Researcher: Which surface does this minibinder cover on its target, an ECF-subfamily RNA polymerase sigma-70 factor from Pseudonocardiaceae?

The target sequence is: MTLDNELATRARRGEPDAAAQLLARIRPGVLRYCWAHLGSLGRGDVSPDDVAQDVCLAVFEALPRYQDRGLPFTAFVYRIAANKVADAHRAPALRTVETIPERADERWSPEDKAVHADLSRRLLPLLDDLTESQREIIVLRVAAGLSAEEVGAVIGKTPAAVRMAQARALARLREWVRATDGVIV

The 64-residue starting binder is: MSDDDDVAYDFAKRLLKTVFIATYGEDSGLTPEELDEAYEEFLEKVVEQSRRRFRRRRRRRRRR

In silico complex, binder last:
């Protein structure tokens, strides 16, 4: 039994510390998942942070009814996340108002922010070369950190099919790594 | 901690590591520990390239 499954059980019993711990454990992966799918659309109509928050809220609200559904808890989380991401793609969040971004981010120097943005700008477009299925598998495996078994439960494929699709996706991305630094061929 | 750039950067790093390991893990003959060290060296080079680009652009922009 995973810690997430144990925490989910305790949270369903009304233990508030368990619910808080569970949400804290899943939030980083959910954030990365939402950014991986929505960050290129960050024109301000829909914030990936807001979608991730909606996911966490939906998970929390569903906890009393999450039980013997035949899915690992992480698969339950990311089915909800996929639905929220799909909703964000289809409908603009008209009630979401983009505020003006702060000109300075005190947590990061201008150099650090430029480095972060440059790496993201160079790597994220590589996902556009993948099929939708390959992209979802990569995002679930890499951003969310799910096992092939968990990904299979999310998308309805065997773990073997997930591993195979992942290997094909990574083979397409390999050329970028080799070209970028020339670190031994 | 959950800033736009931080989350995108974290995903980019995770993707980079996954692709690097898939690219070099079998062909290199390296142990897992040596492969992790090689990845960290690779990441440093990629990050330093970005820093050099930023510093060159800043020098060009300082006095227009």
């Amino acid at each position: 039994m995973t810690l997430d499954n144990e925490l989910a059980t305790r949270a369903r019993r009304g233990e508030p510390d368990a619910a808080a711990q569970l949400l804290a454990r899943i939030r980083p992966g959910v954030l990365r998942y939402c950014w991986a799918h929505l960050g290129s659309l960050g024109r301000g109509d829909v914030s990936p942070d807001d979608v991730a928050q909606d996911v966490c809220l939906a998970v929390f609200e569903a906890l009393p009814r999450y039980q013997d559904r035949g899915l690992p808890f992480t698969a339950f989380v990311y089915r909800i996340a996929a639905n929220k991401v799909a909703d964000a793609h289809r409908a603009p969040a008209l009630r979401t108002v983009e505020t003006i971004p702060e000109r300075a981010d005190e947590r990061w120097s201008p150099e650090d922010k430029a480095v972060h943005a440059d790496l993201s700008r160079r790597l994220l477009p590589l996902l556009d070369d993948l099929t939708e299925s390959q992209r979802e598998i990569i995002v679930l495996r890499v951003a969310a950190g799910l096992s092939a078994e968990e990904v299979g439960a999310v998308i309805g494929k065997t773990p073997a099919a997930v591993r195979m699709a992942q290997a094909r996706a990574l083979a397409r991305l390999r050329e970028w790594v080799r070209a970028t630094d020339g670190v031994i061929v | 901690m959950s800033d736009d750039d931080d989350v995108a950067y974290d995903f980019a790093k995770r993707l980079l590591k996954t692709v690097f390991i898939a690219t070099y893990g079998e062909d290199s003959g390296l142990t897992p520990e040596e492969l992790d060290e090689a990845y960290e060296e690779f990441l440093e080079k990629v990050v330093e390239q970005s820093r050099r680009r930023f510093r060159r652009r800043r020098r060009r922009r300082r006095r227009r």

Modeller: Its two helices lie across a largely helical surface, with hydrophobic side chains bordered by charged ones. All structures and binding effects here are computed rather than measured, and may be mistaken.

Researcher: What does Phe11Tyr/Phe42Met do to the binder?

Modeller: Phe11 sits among target Ala36, Leu124, Leu127, Val142 and Ala143, while Phe42 meets target Val177, Asp181 and Val183. The mutant is predicted to be severely damaging. No reliable bound arrangement emerges. Burying a hydroxyl among nonpolar groups may be costly, but either replacement could be responsible.

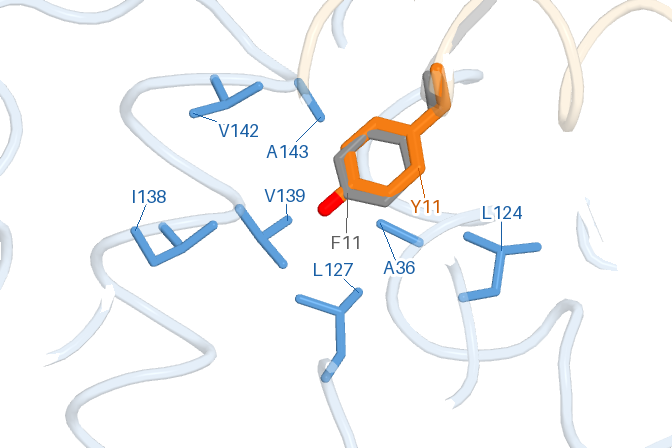
Phe11Tyr near target Ala36, Leu127 and Val142, with the old side chain gray, the new one orange and target residues blue. Only one of the repeated predictions is pictured each time, with dashes for its possible hydrogen bonds; the text counts only contacts that most of the models share.

Researcher: And Tyr9His/Thr23Asp, in the first helix?

Modeller: Tyr9 rests on target His116 and Leu119, and Thr23 on target Arg174 and Arg178. The pair comes out level with the start. Asp23 forms salt bridges to both arginines, but His9 only grazes the target and the binder shifts, so gains may cancel losses.

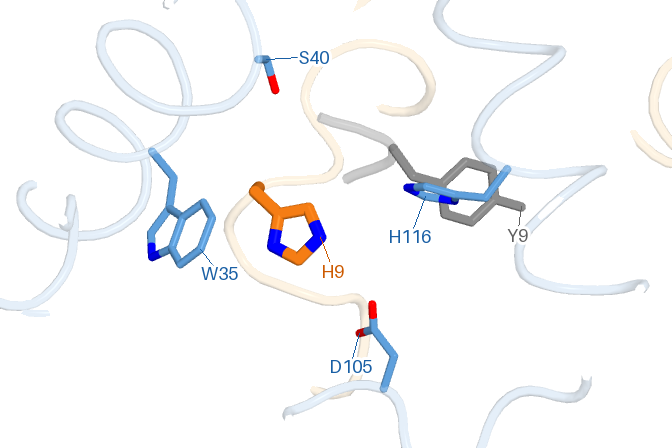
Tyr9His near target Trp35 and His116, with the old binder laid onto the new pose.

Researcher: What about Asp5Ser/Val46Leu?

Modeller: Asp5, in the opening loop, brushes target His116. Val46, in the second helix, hardly reaches target Leu119, Arg122 and Thr180. This mutant comes out ahead in the prediction and becomes the running best. Ser5 has no lasting contact, while Leu46 and its neighbour Lys45 meet target Ile184. Leucine's longer reach plausibly helps.

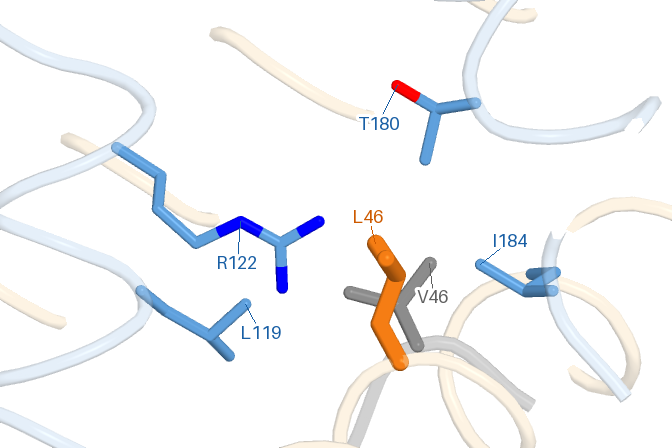
Val46Leu beside target Leu119, Arg122, Thr180 and Ile184.

Researcher: How does adding Asp4Ser/Lys45Arg compare?

Modeller: Asp4 skims target Trp35 and Asp49, and Lys45 leans on target Ile184. The replacements are predicted to be tolerated without benefit, so neither is kept. Ser4 settles against that tryptophan and Arg45 adds a salt bridge to target Asp181, perhaps too exposed to water to matter.

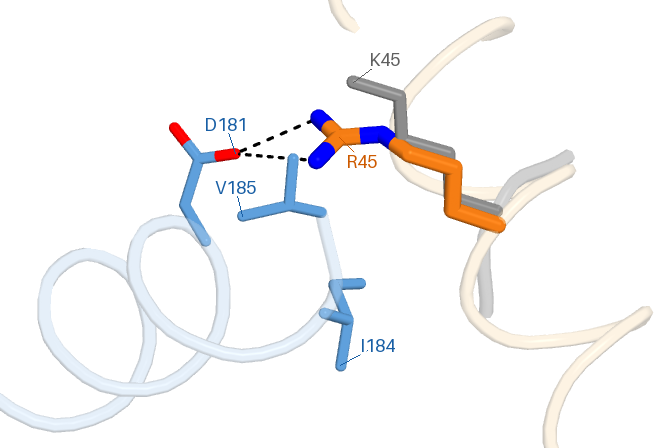
Lys45Arg beside target Asp181, Ile184 and Val185.

Researcher: What happens with Asp6Asn/Ala12Asn?

Modeller: Asp6 pairs with target Arg107 and hydrogen-bonds to target Trp108 and His116, while Ala12 touches target Leu123. The prediction is essentially unchanged. Asn6 loses those polar links but also a likely repulsion from target Asp105, and Asn12 hydrogen-bonds to target Ser120, possibly an even exchange.

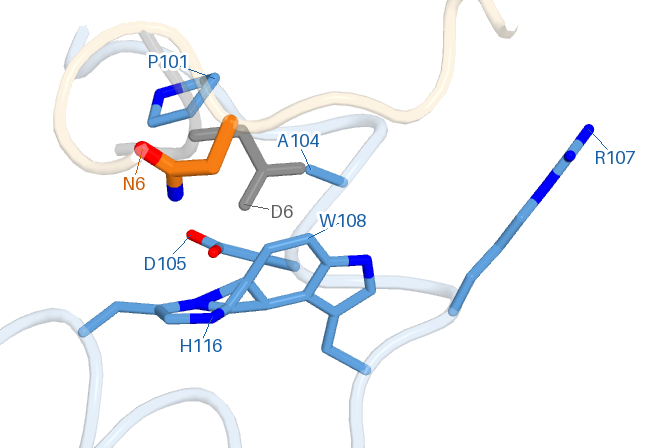
Asp6Asn near target Asp105, Arg107, Trp108 and His116.

Researcher: And Val7Ser/Ala12Leu?

Modeller: Val7 lies against target Leu31, Arg32 and Trp35, and Ala12 reaches only target Leu123. The pair is predicted to be advantageous and joins the running best. Ser7 keeps little contact, whereas Leu12 spans target Ser120, Leu123 and Leu124. Fuller packing along the first helix may explain the gain, though the loop replacement could contribute.

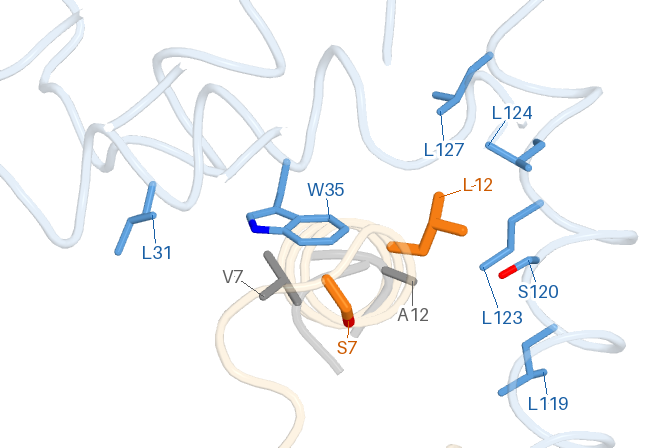
Ala12Leu and Val7Ser with target Trp35, Ser120, Leu123 and Leu124.

Researcher: What does Asp6Tyr/Phe20Tyr do?

Modeller: Asp6 now just skirts target Leu31, Arg32 and Trp35, and Phe20 grazes target Val177. The mutant comes out ahead in the prediction, and both replacements carry forward. Tyr6 packs against those three residues and target Pro28, with a backbone hydrogen bond to the tryptophan. Tyr20 sits more firmly on the valine. A ring at position 6 probably suits that largely nonpolar patch better than a carboxylate.

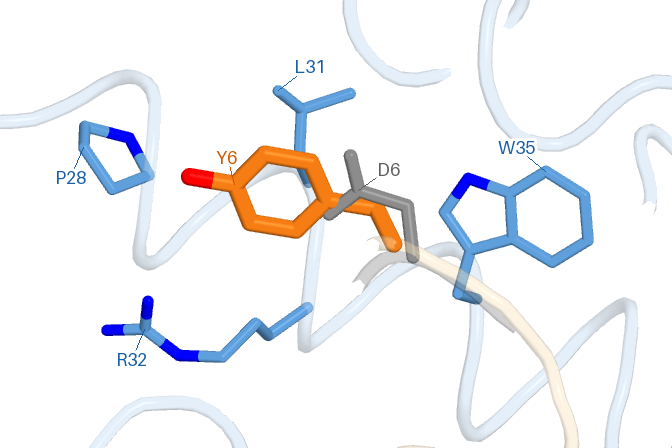
Asp6Tyr beside target Pro28, Leu31, Arg32 and Trp35.

Researcher: How about Asp4Glu/Tyr24Arg?

Modeller: Asp4 has no stable partner, and Tyr24 hydrogen-bonds to target Asp181. This ties with the running best. Glu4 stays free, and Arg24 forms a salt bridge to the same aspartate, apparently trading one polar link for another.

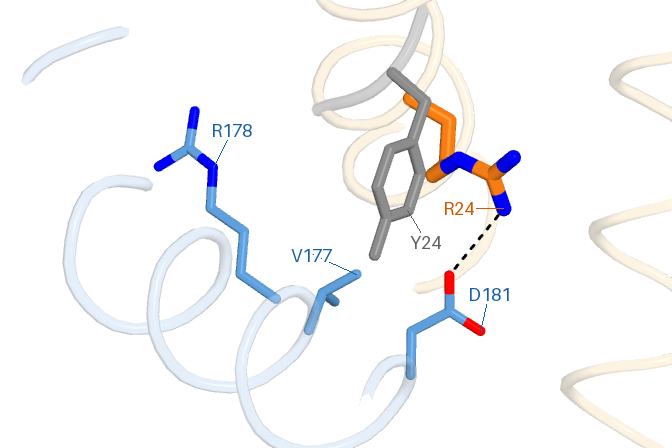
Tyr24Arg near target Val177, Arg178 and Asp181.

Researcher: And Met1Trp/Leu15Phe?

Modeller: Met1 is unengaged, while Leu15 nestles among target Leu127, Val142 and Leu173. The mutant falls far behind in the prediction. Trp1 finds no partner. Phe15 exchanges the valine for target Ile138, and binder Ala8 and Phe11 lose target Ser40, suggesting that the bulkier ring unseats the helix.

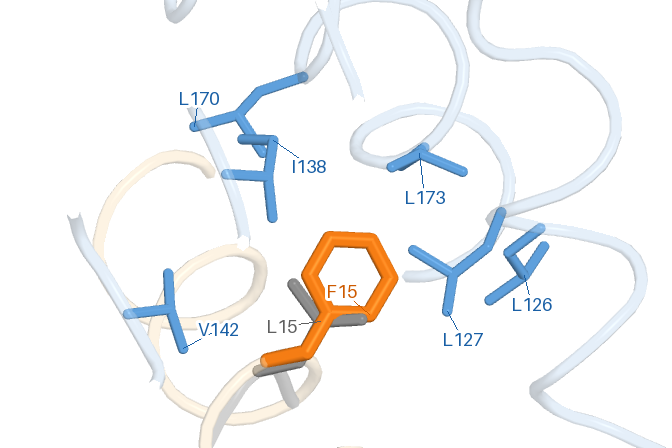
Leu15Phe among target Leu127, Ile138, Val142 and Leu173.

Researcher: What about Val19Ala/Tyr20Gln?

Modeller: Val19 contacts target Leu170, Leu173 and Arg174, and Tyr20 covers target Val177. Together the replacements are predicted to be damaging. Gln20 keeps its partner, but Ala19 retains only target Leu173, so lost hydrophobic packing is a likely cause.

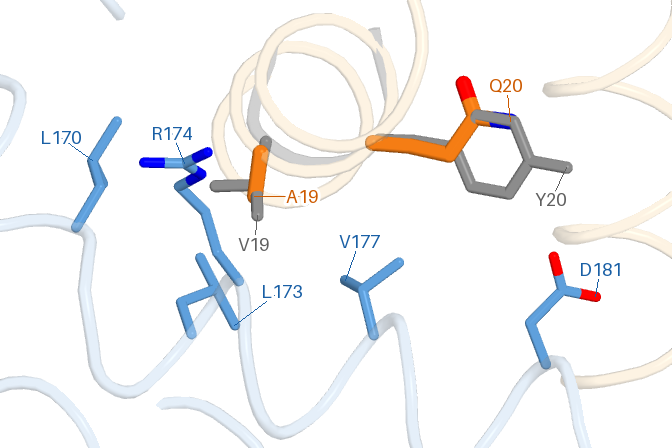
Val19Ala and Tyr20Gln with target Leu170, Leu173, Arg174 and Val177.

Researcher: How does Ala22Ser/Asp36Leu fare?

Modeller: Ala22 lightly touches target Arg174, and Asp36, in the second helix, has no regular contact. The prediction hardly moves. Leu36 remains free, and Ser22 hydrogen-bonds to the arginine, which may merely replace a bond to water.

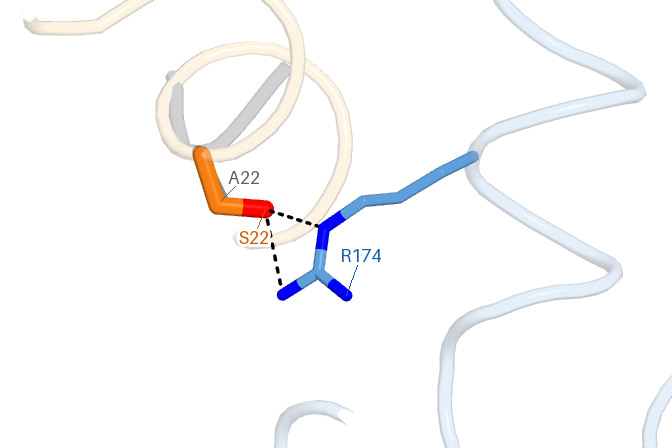
Ala22Ser beside target Arg174.

Researcher: And Asp3Pro/Asp4Ser, in the opening loop?

Modeller: Neither aspartate holds on to the target. The pair is predicted to be tolerated, leaving the running best unchanged. Pro3 only brushes target Asp49, and Ser4 target Arg107, so this end probably contributes little.

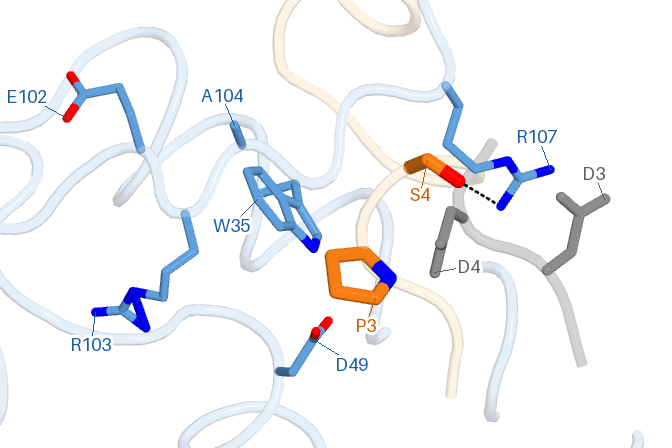
Asp4Ser and Asp3Pro near target Trp35, Asp49 and Arg107.

Researcher: What follows from Phe42Asn/Phe54Met?

Modeller: Both rings belong to the second helix, Phe42 against target Thr180, Asp181 and Ile184, and Phe54 against target Pro110, Glu111 and Ala114. The prediction puts this mutant far behind. Asn42 keeps only the isoleucine and Met54 disengages. Losing packing at two distant sites probably loosens the helix, though their shares are unknown.

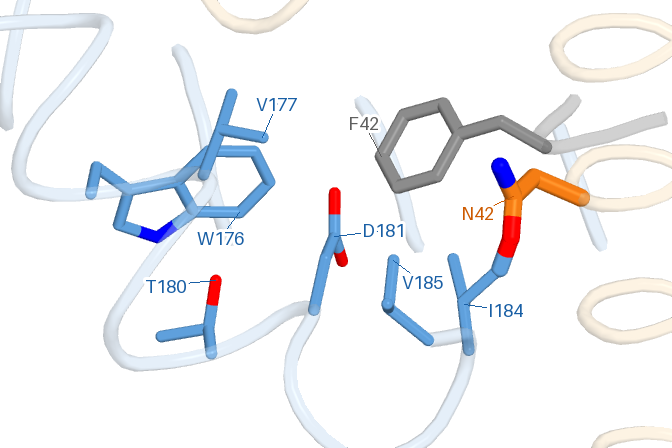
Phe42Asn near target Thr180, Asp181 and Ile184.

Researcher: What about Leu12Thr/Ala22Gln?

Modeller: Leu12 covers target Ser120, Leu123 and Leu124, while Ala22 scarcely meets target Arg174. The result is a predicted tie. Thr12 hydrogen-bonds to the serine and touches target Leu119 and Leu123, and Gln22 hydrogen-bonds to the arginine. These polar links may compensate for the smaller side chain at 12.

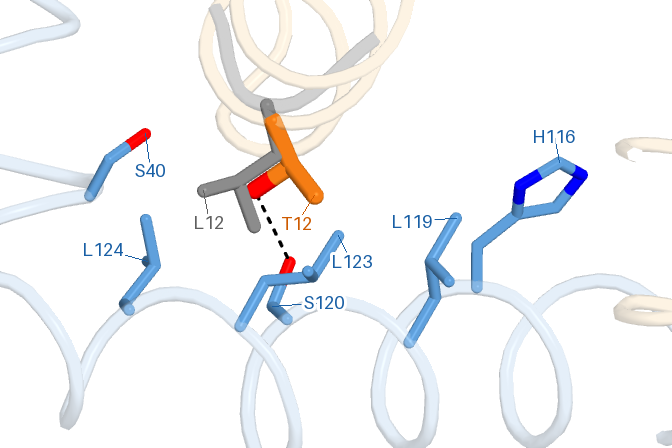
Leu12Thr beside target Leu119, Ser120, Leu123 and Leu124.

Researcher: And Ser7Ala/Val19Asn?

Modeller: Ser7 skims target Trp35, Ala104 and Trp108, and Val19 sits against target Leu170, Leu173 and Arg174. This one comes out behind in the prediction. Ala7 meets target Trp35, but binder Tyr6 loses most of its packing. Asn19 keeps valine's neighbours, placing a polar amide against leucines. Either effect could account for the decline.

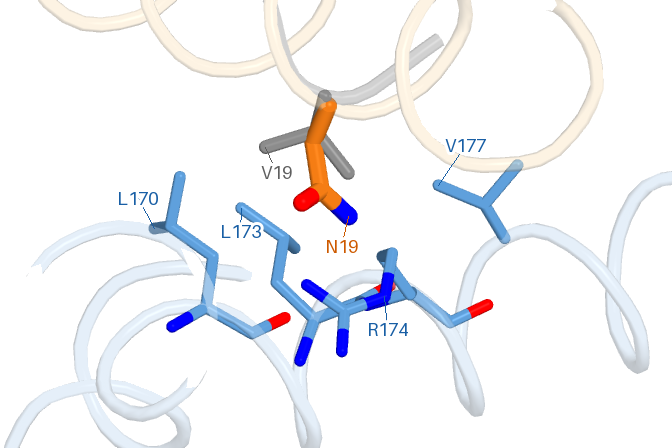
Val19Asn among target Leu170, Leu173, Arg174 and Val177.

Researcher: How does Leu16Ala/Arg55Tyr compare?

Modeller: Leu16 lies loosely by target Leu123, Trp176 and Val177, and Arg55 forms a salt bridge with target Glu111. The combination is predicted to be very damaging. Ala16 touches the tryptophan, Tyr55 has no steady partner, and binder Tyr6 and Phe11 shed contacts. The lost charge pair, reduced bulk at 16, or both may be responsible.

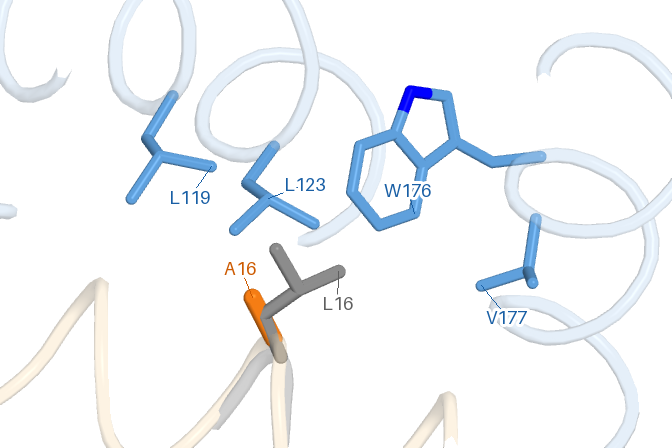
Leu16Ala near target Leu123, Trp176 and Val177.

Researcher: What does Asp4Glu/Ala8Val do?

Modeller: Asp4 is free, while Ala8 lies on target Gly39 and Ser40, with a backbone hydrogen bond to the serine. The mutant is predicted to be neutral. Glu4 stays unengaged. Val8 also reaches target Leu124, but the hydrogen bond disappears and binder Phe11 loses target Ser40 and Leu41, perhaps balancing the gain.

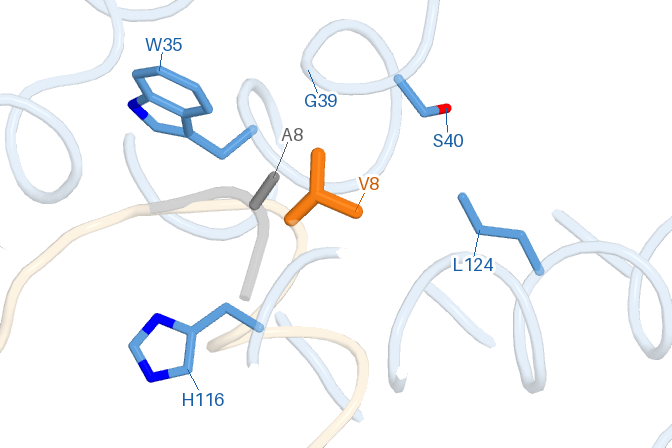
Ala8Val beside target Gly39, Ser40 and Leu124.

Researcher: Which design is best overall?

Modeller: The one carrying Asp5Ser/Asp6Tyr/Val7Ser/Ala12Leu/Phe20Tyr/Val46Leu, which comes out far ahead of the start in the prediction.

Its sequence is: MSDDSYSAYDFLKRLLKTVYIATYGEDSGLTPEELDEAYEEFLEKLVEQSRRRFRRRRRRRRRR

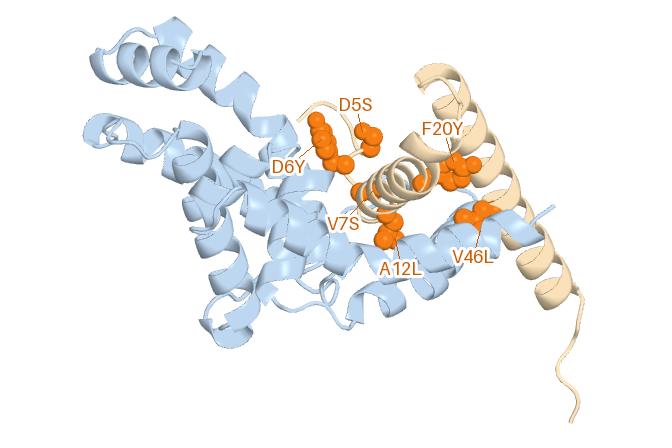
The final complex, with the target pale blue, the binder pale orange and side chains differing from the start as orange spheres.

Researcher: So what does this target want from a binder?

Modeller: The predictions favor a hydrophobic face on the first helix, with Phe11, Leu15 and Val19 against the target surface around Val142 and Leu173. They also favor tyrosines at 6 and 20, by target Trp35 and Val177, and leucine at 12, although threonine there is tolerated alongside Gln22. On the second helix, they favor Phe42 and Leu46 near target Ile184, and Phe54 and positively charged Arg55 near target Glu111.

Because the replacements come in pairs, individual preferences remain inferences. With that caution, the predictions argue against a hydroxyl on the ring at 11, extra bulk at 15, a smaller residue at 16, a smaller or polar one at 19, and giving up the rings at 42 and 54 or the charge at 55. Positions 3, 4, 22 and 36 appear permissive, and extra polar links at the rim bring no clear predicted gain.